User: The target is a DUF3617 domain-containing protein from Paracoccaceae: MRAALILTLALMASGASAQSLYDGTWTYLDASSCRPGSDAVIRVTGSEIRYYESLCRLSNPVPVRDMGATLYDAECAGEGDTWQHRLMLMRTEEGQLLQLTPGRAQLLNACPADSPAEAPGK

The starting nanobody, numbered sequentially along its chain: QVQLAESGGGLVQPGGSLRLSCSASGGFLLLSDNGWYRQAPGKQRELVASIEGGIRRTTNYADSVKGRFTISRDNVEKRVYLEMNNLKPEDTAVYYCNAYFGTRDYWGQGTQVTVSS

Co-folded model of the target and the binder:
Amino acid sequence: MRAALILTLALMASGASAQSLYDGTWTYLDASSCRPGSDAVIRVTGSEIRYYESLCRLSNPVPVRDMGATLYDAECAGEGDTWQHRLMLMRTEEGQLLQLTPGRAQLLNACPADSPAEAPGK
Amino acid sequence: QVQLAESGGGLVQPGGSLRLSCSASGGFLLLSDNGWYRQAPGKQRELVASIEGGIRRTTNYADSVKGRFTISRDNVEKRVYLEMNNLKPEDTAVYYCNAYFGTRDYWGQGTQVTVSS
């Protein structure tokens, strides 16, 4: 049983945390919008972005040299529909998240650490 | 589901003014990038004006409408407006409201603006 722990730990450690630079709770508005259930709030966890009524799964990461940015393929679903596009994430020096899709750029603010309503639960 | 609705179109003489309004179900208009597009018969749909969602709120305009049109957003009424002044016959088109949110575009059904003497 614990001999499989070494294999399990390697699998869990190597697969889950590739996008920790962008992980967090982010808002399109200011910090006051970081309340539970807010439609201004998105969550980035590993290779997943959860929007208000949709979710995108990210794959094929391409780090952008010297930019603090990563380009992905995004496969998204929500409101009974599916779509896909390219998506790039970048952290700014001010601690913001830049999200780029074809023809669009959106800048998001970090939610405060004491806004724990959507902390990962079991 | 998200639905956008435009209003305020109509017939107006050259030099006149109109105000278009766009509303959406729910509150996400404050969060979305918003735009007004237009399409005249036999032409491609073109961007007229846009306003970024969130904290940046940067506006952008087509060269043909700069100084005459103003896009704005009312956070209380949850509406996006296009103020159109000094209207010209070449502004005649169907005008569409656009919202970009959750990495997808939403469109209204369009409102007709006709500028004719």

Expert: All structures and outcomes here are computed by a structural model, so they are plausible but unmeasured.

User: The binder's L31, in CDR1, rests against the target's Y28, L29, D39 and A40. I'm curious whether L31A is predicted to leave the target bound more firmly.

Expert: Yes, more firmly, the predictions say, so this design becomes the running best. Alanine keeps the target's Y28 and A40, and the binder's D33 now reaches the target's Q106. Trimming the leucine may let the loop settle differently, though the contacts don't fully explain the gain.

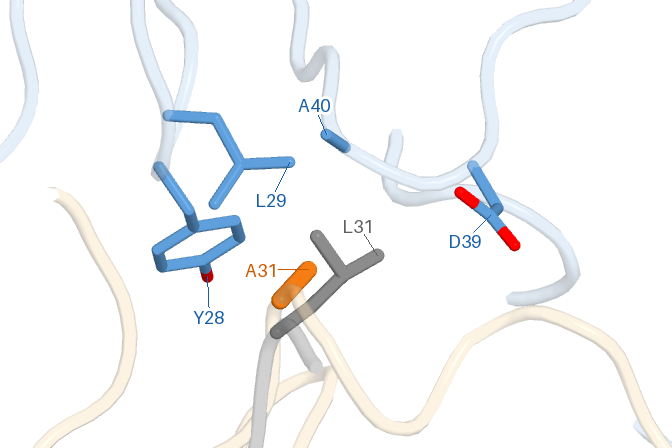
L31A beside the target's Y28, L29, D39 and A40, with the old side chain gray, the new one orange and the target's residues blue. Each close-up shows one of several predicted models, with close polar atoms joined by dashes; the text counts only contacts that most of the models share.

User: Comment on whether G27N+D33N+E52Y+Y100L favours binding. G27 grazes the target's D39, D33 meets its Q106, and E52 has no steady partner. Y100, in CDR3, hydrogen-bonds to the target's T101 and lies against its R104 and Q106.

Expert: It strongly disfavours predicted binding. N27, N33 and L100 make backbone-involving hydrogen bonds with the target's D39, A105 and Q106, respectively. However, the bond to T101 goes, as does the one from the binder's N98 to the target's R104. Losing the aromatic ring at 100 may matter, but no swap is isolated.

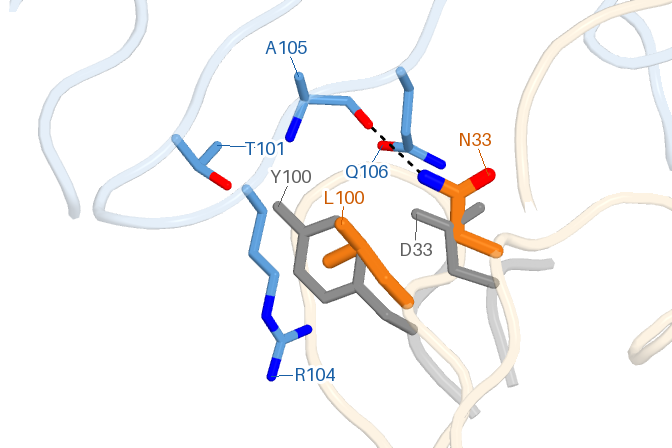
Y100L and D33N with the target's T101, R104, A105 and Q106.

User: Thinking about A31L+N34F+E52K+F101L. A31 touches the target's Y28 and A40, F101 touches its Y28, D39 and Y52, and N34 and E52 hold nothing steadily. Worth it?

Expert: Probably not; binding is predicted to fall sharply. L31 regains the target's L29, but L101 and F34 find no lasting partner and K52 only brushes the target's A105. Undoing the helpful L31A and losing the contacts at 101 could both contribute.

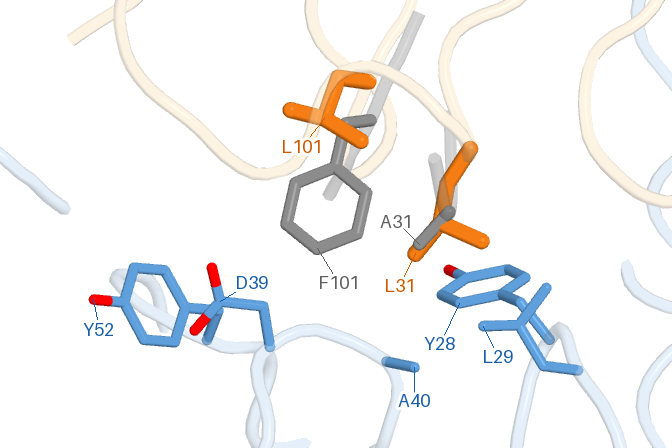
A31L and F101L with the target's Y28, L29, D39, A40 and Y52.

User: The binder's R104 forms a salt bridge with the target's D81, leans on W83 and hydrogen-bonds to the G78 backbone. Should I prioritize R104K?

Expert: No particular reason; predicted binding is about unchanged, and arginine stays. Lysine loses the G78 bond but keeps D81 and W83, suggesting that a positive charge on a long side chain is what counts.

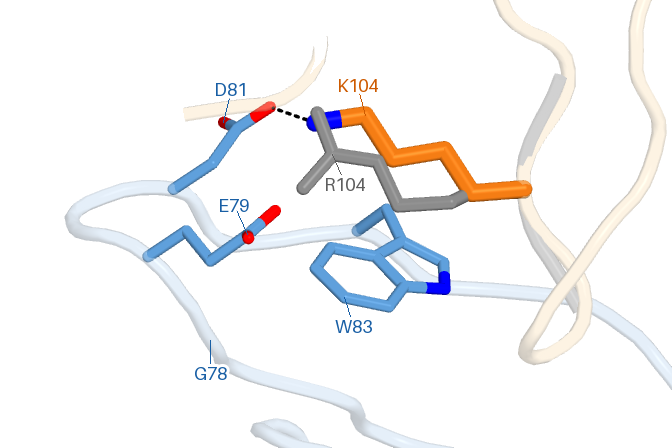
R104K with the target's G78, E79, D81 and W83.

User: Is A31S+N98W+T103W+D105G expected to hold the target more firmly than the running best? A31 touches the target's Y28 and A40, and N98 and D105 engage its R104. T103 sits against the target's Y51 and T101 and hydrogen-bonds to W83 and H85.

Expert: No, far less firmly in the prediction. The model cannot place this binder reliably, so its contacts are unknown. The bulky tryptophans may crowd the interface, and D105G removes the charge that paired with the target's R104.

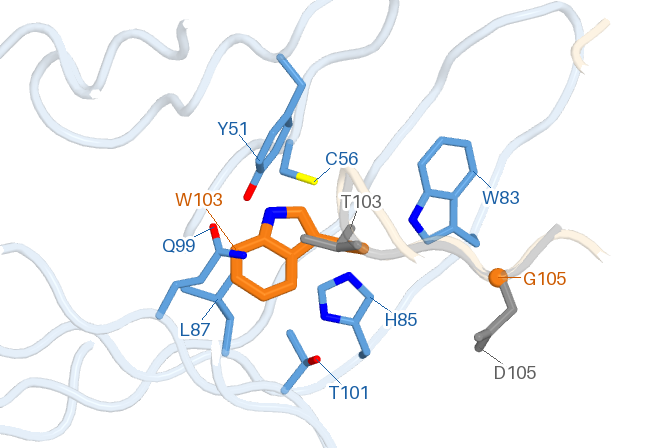
T103W and D105G laid onto the earlier design's pose, with the target's Y51, W83, H85, L87 and T101.

User: Y106, in CDR3, only skims the target's E79. Comment on whether Y106K favours or disfavours binding.

Expert: It does neither in the model, so tyrosine stays. Lysine forms a salt bridge with E79, but CDR1 contacts shift, and the binder's D33 leaves the target's Q106. These changes may cancel, or the charge pair may add little in competition with water.

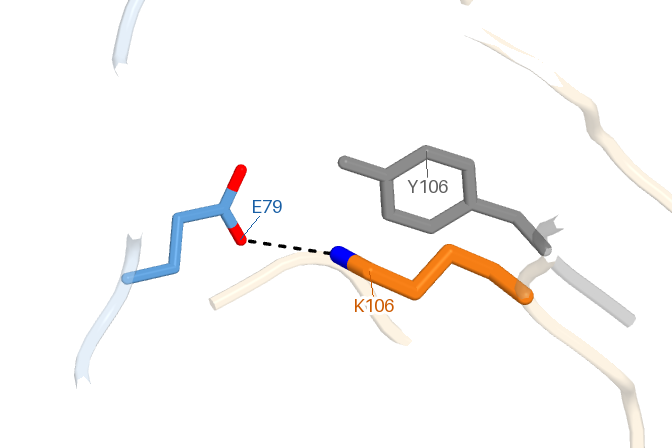
Y106K with the target's E79.

User: Is F28V+L30I+T103S+D105T worth it? F28 lies against the target's D39 and bonds to it through the backbone, and L30 grazes the target's L29. T103 nestles among the target's Y51, W83, H85 and T101, and D105 pairs with its R104.

Expert: Probably not; binding is predicted to fall. I30 sits more snugly on the target's L29, but V28 and T105 hardly reach their partners. S103 still bonds to W83 and H85 while losing Y51 and T101, so thinner packing there is one plausible cause.

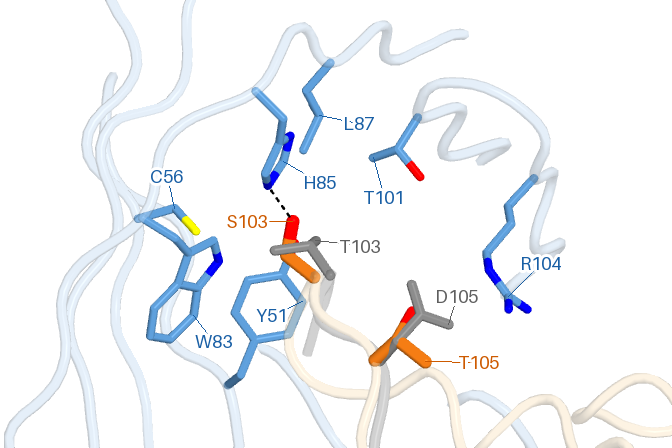
T103S and D105T with the target's Y51, W83, H85, T101 and R104.

User: Should I prioritize Y100D? The tyrosine bonds to the target's T101 and lies along its R104 and Q106.

Expert: No, deprioritize it; predicted binding drops steeply, and no dependable arrangement of the complex emerges. Aspartate might seem a match for the target's R104, but this lone swap suggests the site needs a broad side chain more than an opposite charge.

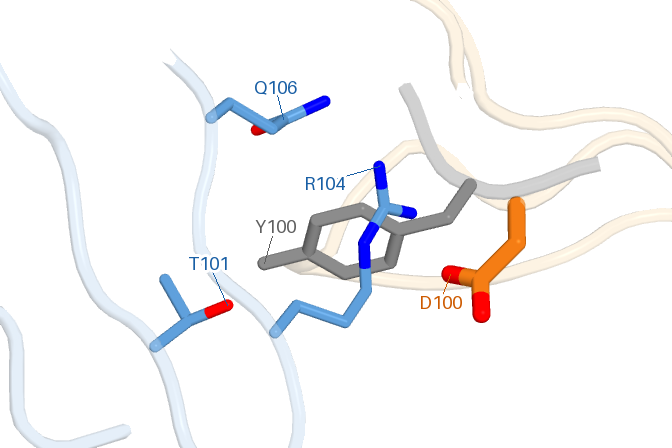
Y100D with the target's T101, R104 and Q106.

User: I'd appreciate your insight on whether F28N+A31I+Y100W+T103L gives a firmer predicted hold. On the target, F28 meets D39, A31 meets Y28 and A40, Y100 meets T101, R104 and Q106, and T103 meets Y51, W83, H85 and T101.

Expert: Yes, a firmer hold is predicted, and this becomes the running best. N28 hydrogen-bonds to the target's D39, I31 adds its L29, and W100 spreads over its H85, T101 and R104. L103 fits among the target's Y51, C76, H85 and L87 and keeps the backbone bond to W83. Filling that largely hydrophobic pocket probably helps, though the credit belongs to the set.

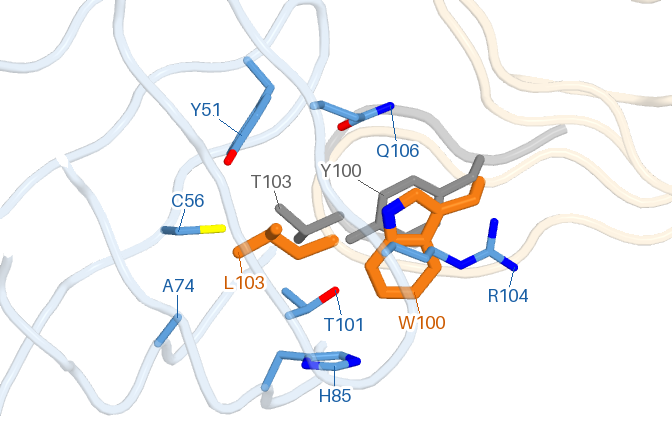
T103L and Y100W with the target's Y51, C56, A74, H85, T101, R104 and Q106.

User: Comment on how L30D affects binding. The leucine makes only glancing contact with the target's L29.

Expert: It neither favours nor disfavours predicted binding, and is not kept. Aspartate is just as loosely engaged, so this position probably contributes little here.

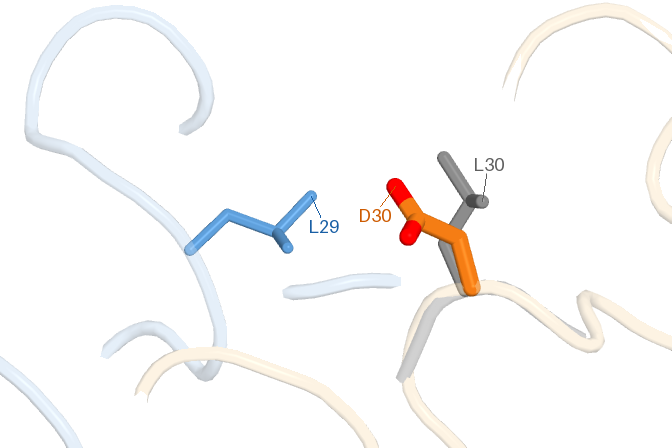
L30D with the target's L29.

User: Thinking about L30R+S32M+I55L+F101L. L30 and S32 brush the target's L29 and Q106, respectively. I55, in CDR2, rests on the target's L107 and L108, and F101 on its Y28, Y51 and Y52. Worth it?

Expert: Probably, yes. A gain in binding is predicted, making this the running best. L55 adds the target's L29 to L107 and L108, and R30 also settles against L29. M32 has no steady partner, and L101 keeps only the target's Y28. Better coverage of the target's leucines may explain the gain. F101L also appeared in a losing design, so its own effect is unclear.

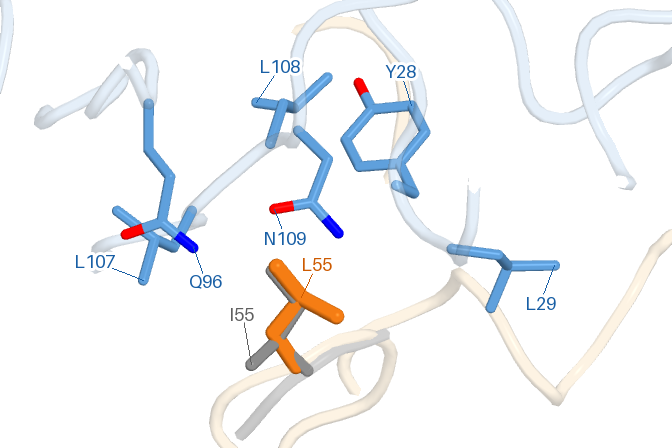
I55L with the target's Y28, L29, L107 and L108.

User: Should I prioritize N28E+R30H+D33R+L55I? N28 bonds to the target's D39, R30 touches its L29, D33 touches its Q106, and L55 covers its L29, L107 and L108.

Expert: No, deprioritize it; predicted binding falls a long way. E28 puts a negative charge beside the target's D39, and R33 a positive one beside the target's R104. H30 and I55 also leave the target's leucines. Repulsion and lost packing probably combine.

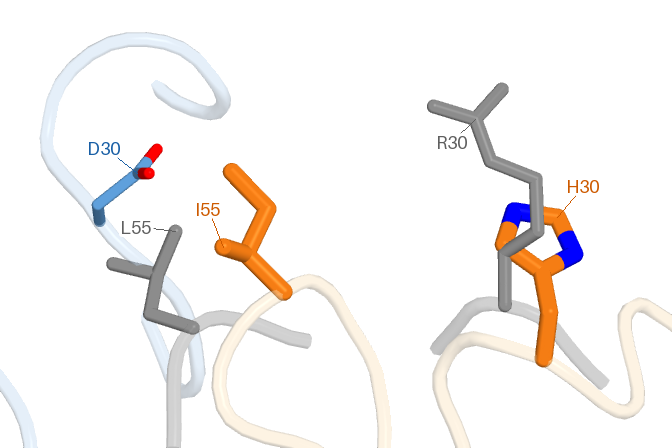
L55I and R30H near the target's D30, with the old binder laid onto the new pose.

User: I'm curious whether D33S alone is expected to tighten the grip. The aspartate sits against the target's Q106.

Expert: No, the modelled grip is looser. Serine scarcely reaches Q106, and CDR3 contacts rearrange, with the binder's W100 leaving the target's H85 and T101. Aspartate may suit the nearby positive charge of the target's R104, with which it paired in some earlier designs.

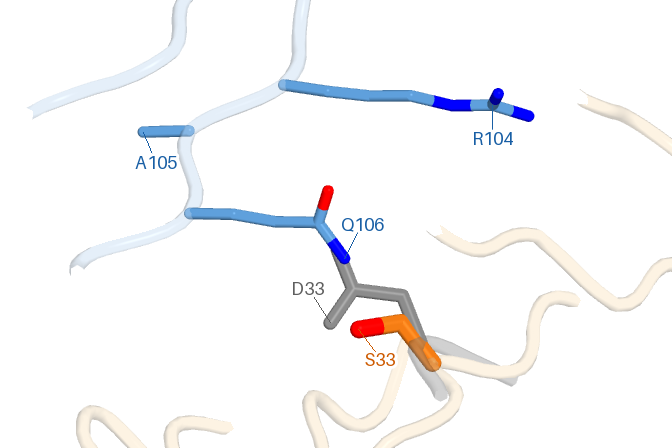
D33S with the target's R104, A105 and Q106.

User: T58, in CDR2, has no regular contact with the target. Does T58S favour or disfavour binding?

Expert: Neither, by prediction, so threonine stays. Serine also stays clear of the target, and the binder's Y106 loses its bond to the target's E79 at no evident cost.

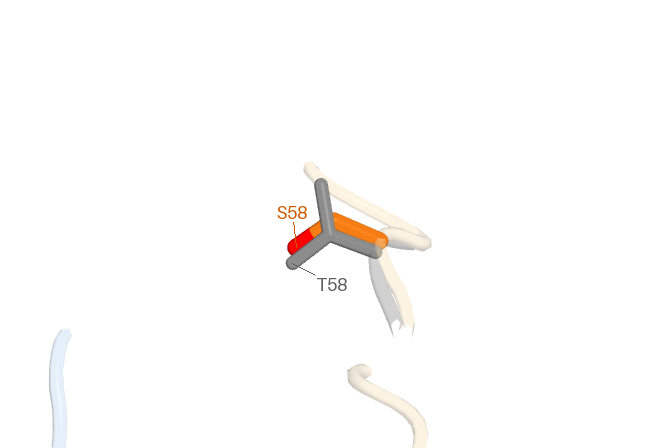
T58S, with no target residue close enough to be drawn.

User: Worth making N28R+E52R+L55G+L103W? N28 bonds to the target's D39, E52 grazes its A105, and L55 covers its leucines. L103 contacts the target's Y51 and L87, with backbone bonds to W83 and H85.

Expert: Probably not; a large loss of binding is predicted. R28 touches the target's D39 and Y52, and R52 bonds to its A105 backbone, but G55 gives up nearly all its packing. W103 touches only the target's W83 and loses the backbone bonds, suggesting it is too big for the pocket.

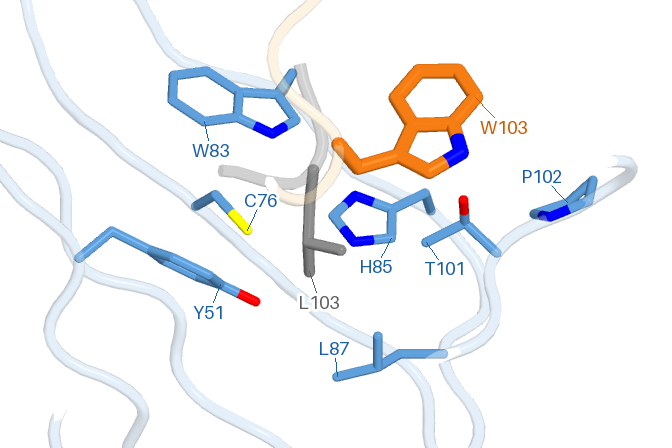
L103W with the target's Y51, C76, W83, H85 and L87.

User: Should I prioritize I31F+N98L+L101G+G102S? I31 touches the target's Y28, L29, D39 and A40, N98 bonds to its R104, and L101 rests on its Y28. G102 lightly contacts the target's Y28, Y51, S54 and W83.

Expert: No; predicted binding is much weaker, and the binder's placement is too uncertain to read contacts from. Larger residues at 31 and 102 may not fit, while L98 cannot make a side-chain hydrogen bond and G101 offers little surface.

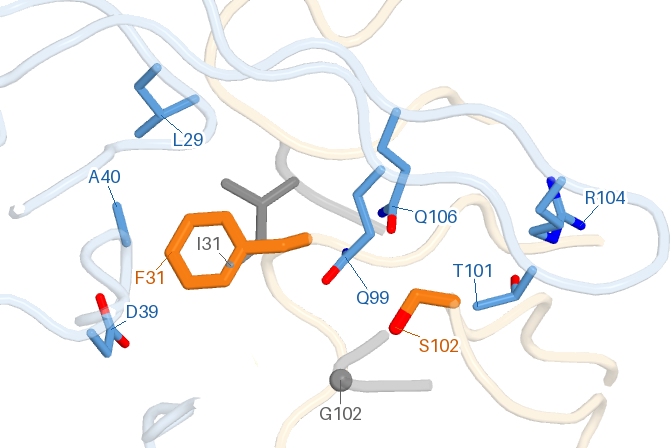
I31F and G102S with the target's L29, D39, A40, T101, R104 and Q106.

User: Is N28L+D33K+R56K+N98R predicted to bind more firmly than the running best? On the target, N28 bonds to D39, D33 touches Q106, R56 bonds to the A105 backbone, and N98 bonds to R104.

Expert: No, much less firmly, the model suggests, and it finds no trustworthy binding position. K33 and R98 would both bring positive charge toward the target's R104, so repulsion is a reasonable guess.

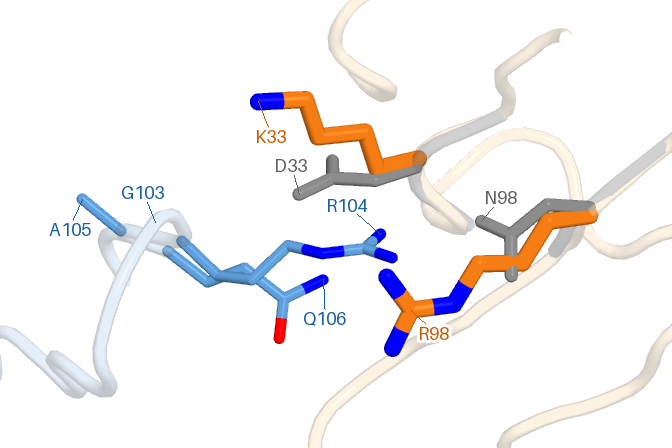
D33K and N98R laid onto the earlier design's pose, with the target's R104, A105 and Q106.

User: Comment on R30A+L55Y+N98D+L103D. R30 touches the target's L29, L55 covers its L29, L107 and L108, N98 bonds to its R104, and L103 sits against its Y51 and L87.

Expert: It heavily disfavours predicted binding. D98 gains a salt bridge with the target's R104, and D103 bonds to its S54 while keeping the backbone bonds. Yet A30 and Y55 leave the target's leucines, and D103 loses L87. A charge in that hydrophobic pocket is probably costly, though this design cannot separate the causes.

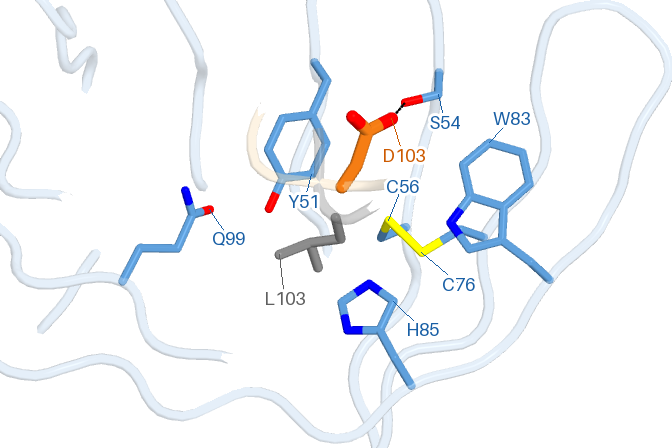
L103D with the target's Y51, S54, C56, C76, W83 and H85.

User: Which design is best overall, and what does this target want?

Expert: The best carries F28N+L30R+L31I+S32M+I55L+Y100W+F101L+T103L relative to the start. It is predicted to bind far better, with a confidently modelled interface: QVQLAESGGGLVQPGGSLRLSCSASGGNLRIMDNGWYRQAPGKQRELVASIEGGLRRTTNYADSVKGRFTISRDNVEKRVYLEMNNLKPEDTAVYYCNAWLGLRDYWGQGTQVTVSS

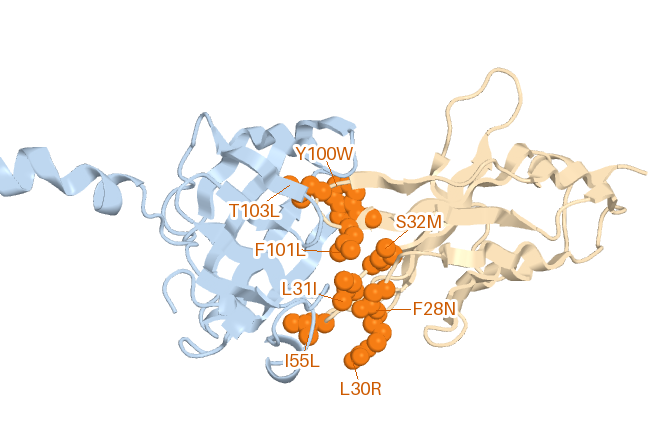
The whole final complex, with the target pale blue, the binder pale orange and side chains that differ from the start as orange spheres.

The predictions favour an interface centred on CDR3. They prefer a large aromatic at binder position 100, over the target's T101 and R104, and leucine at 103, against its Y51 and L87 with backbone bonds to W83 and H85. Binder position 104 suits arginine or lysine opposite the target's D81, while N98 and D105 complement the target's R104.

In the other loops, they favour leucine at 55 on the target's leucines, alanine or isoleucine at 31 against its Y28 and A40, asparagine at 28 beside its D39, and aspartate at 33. Positions 30, 58 and 106 appear more tolerant. Several of these preferences come from combined swaps and remain inferences.

The predictions argue against aspartate at 100 and serine at 33 and, less directly, against tryptophan or aspartate at 103, losing the packing at 55, negative charge beside the target's D39, and positive charge beside the target's R104.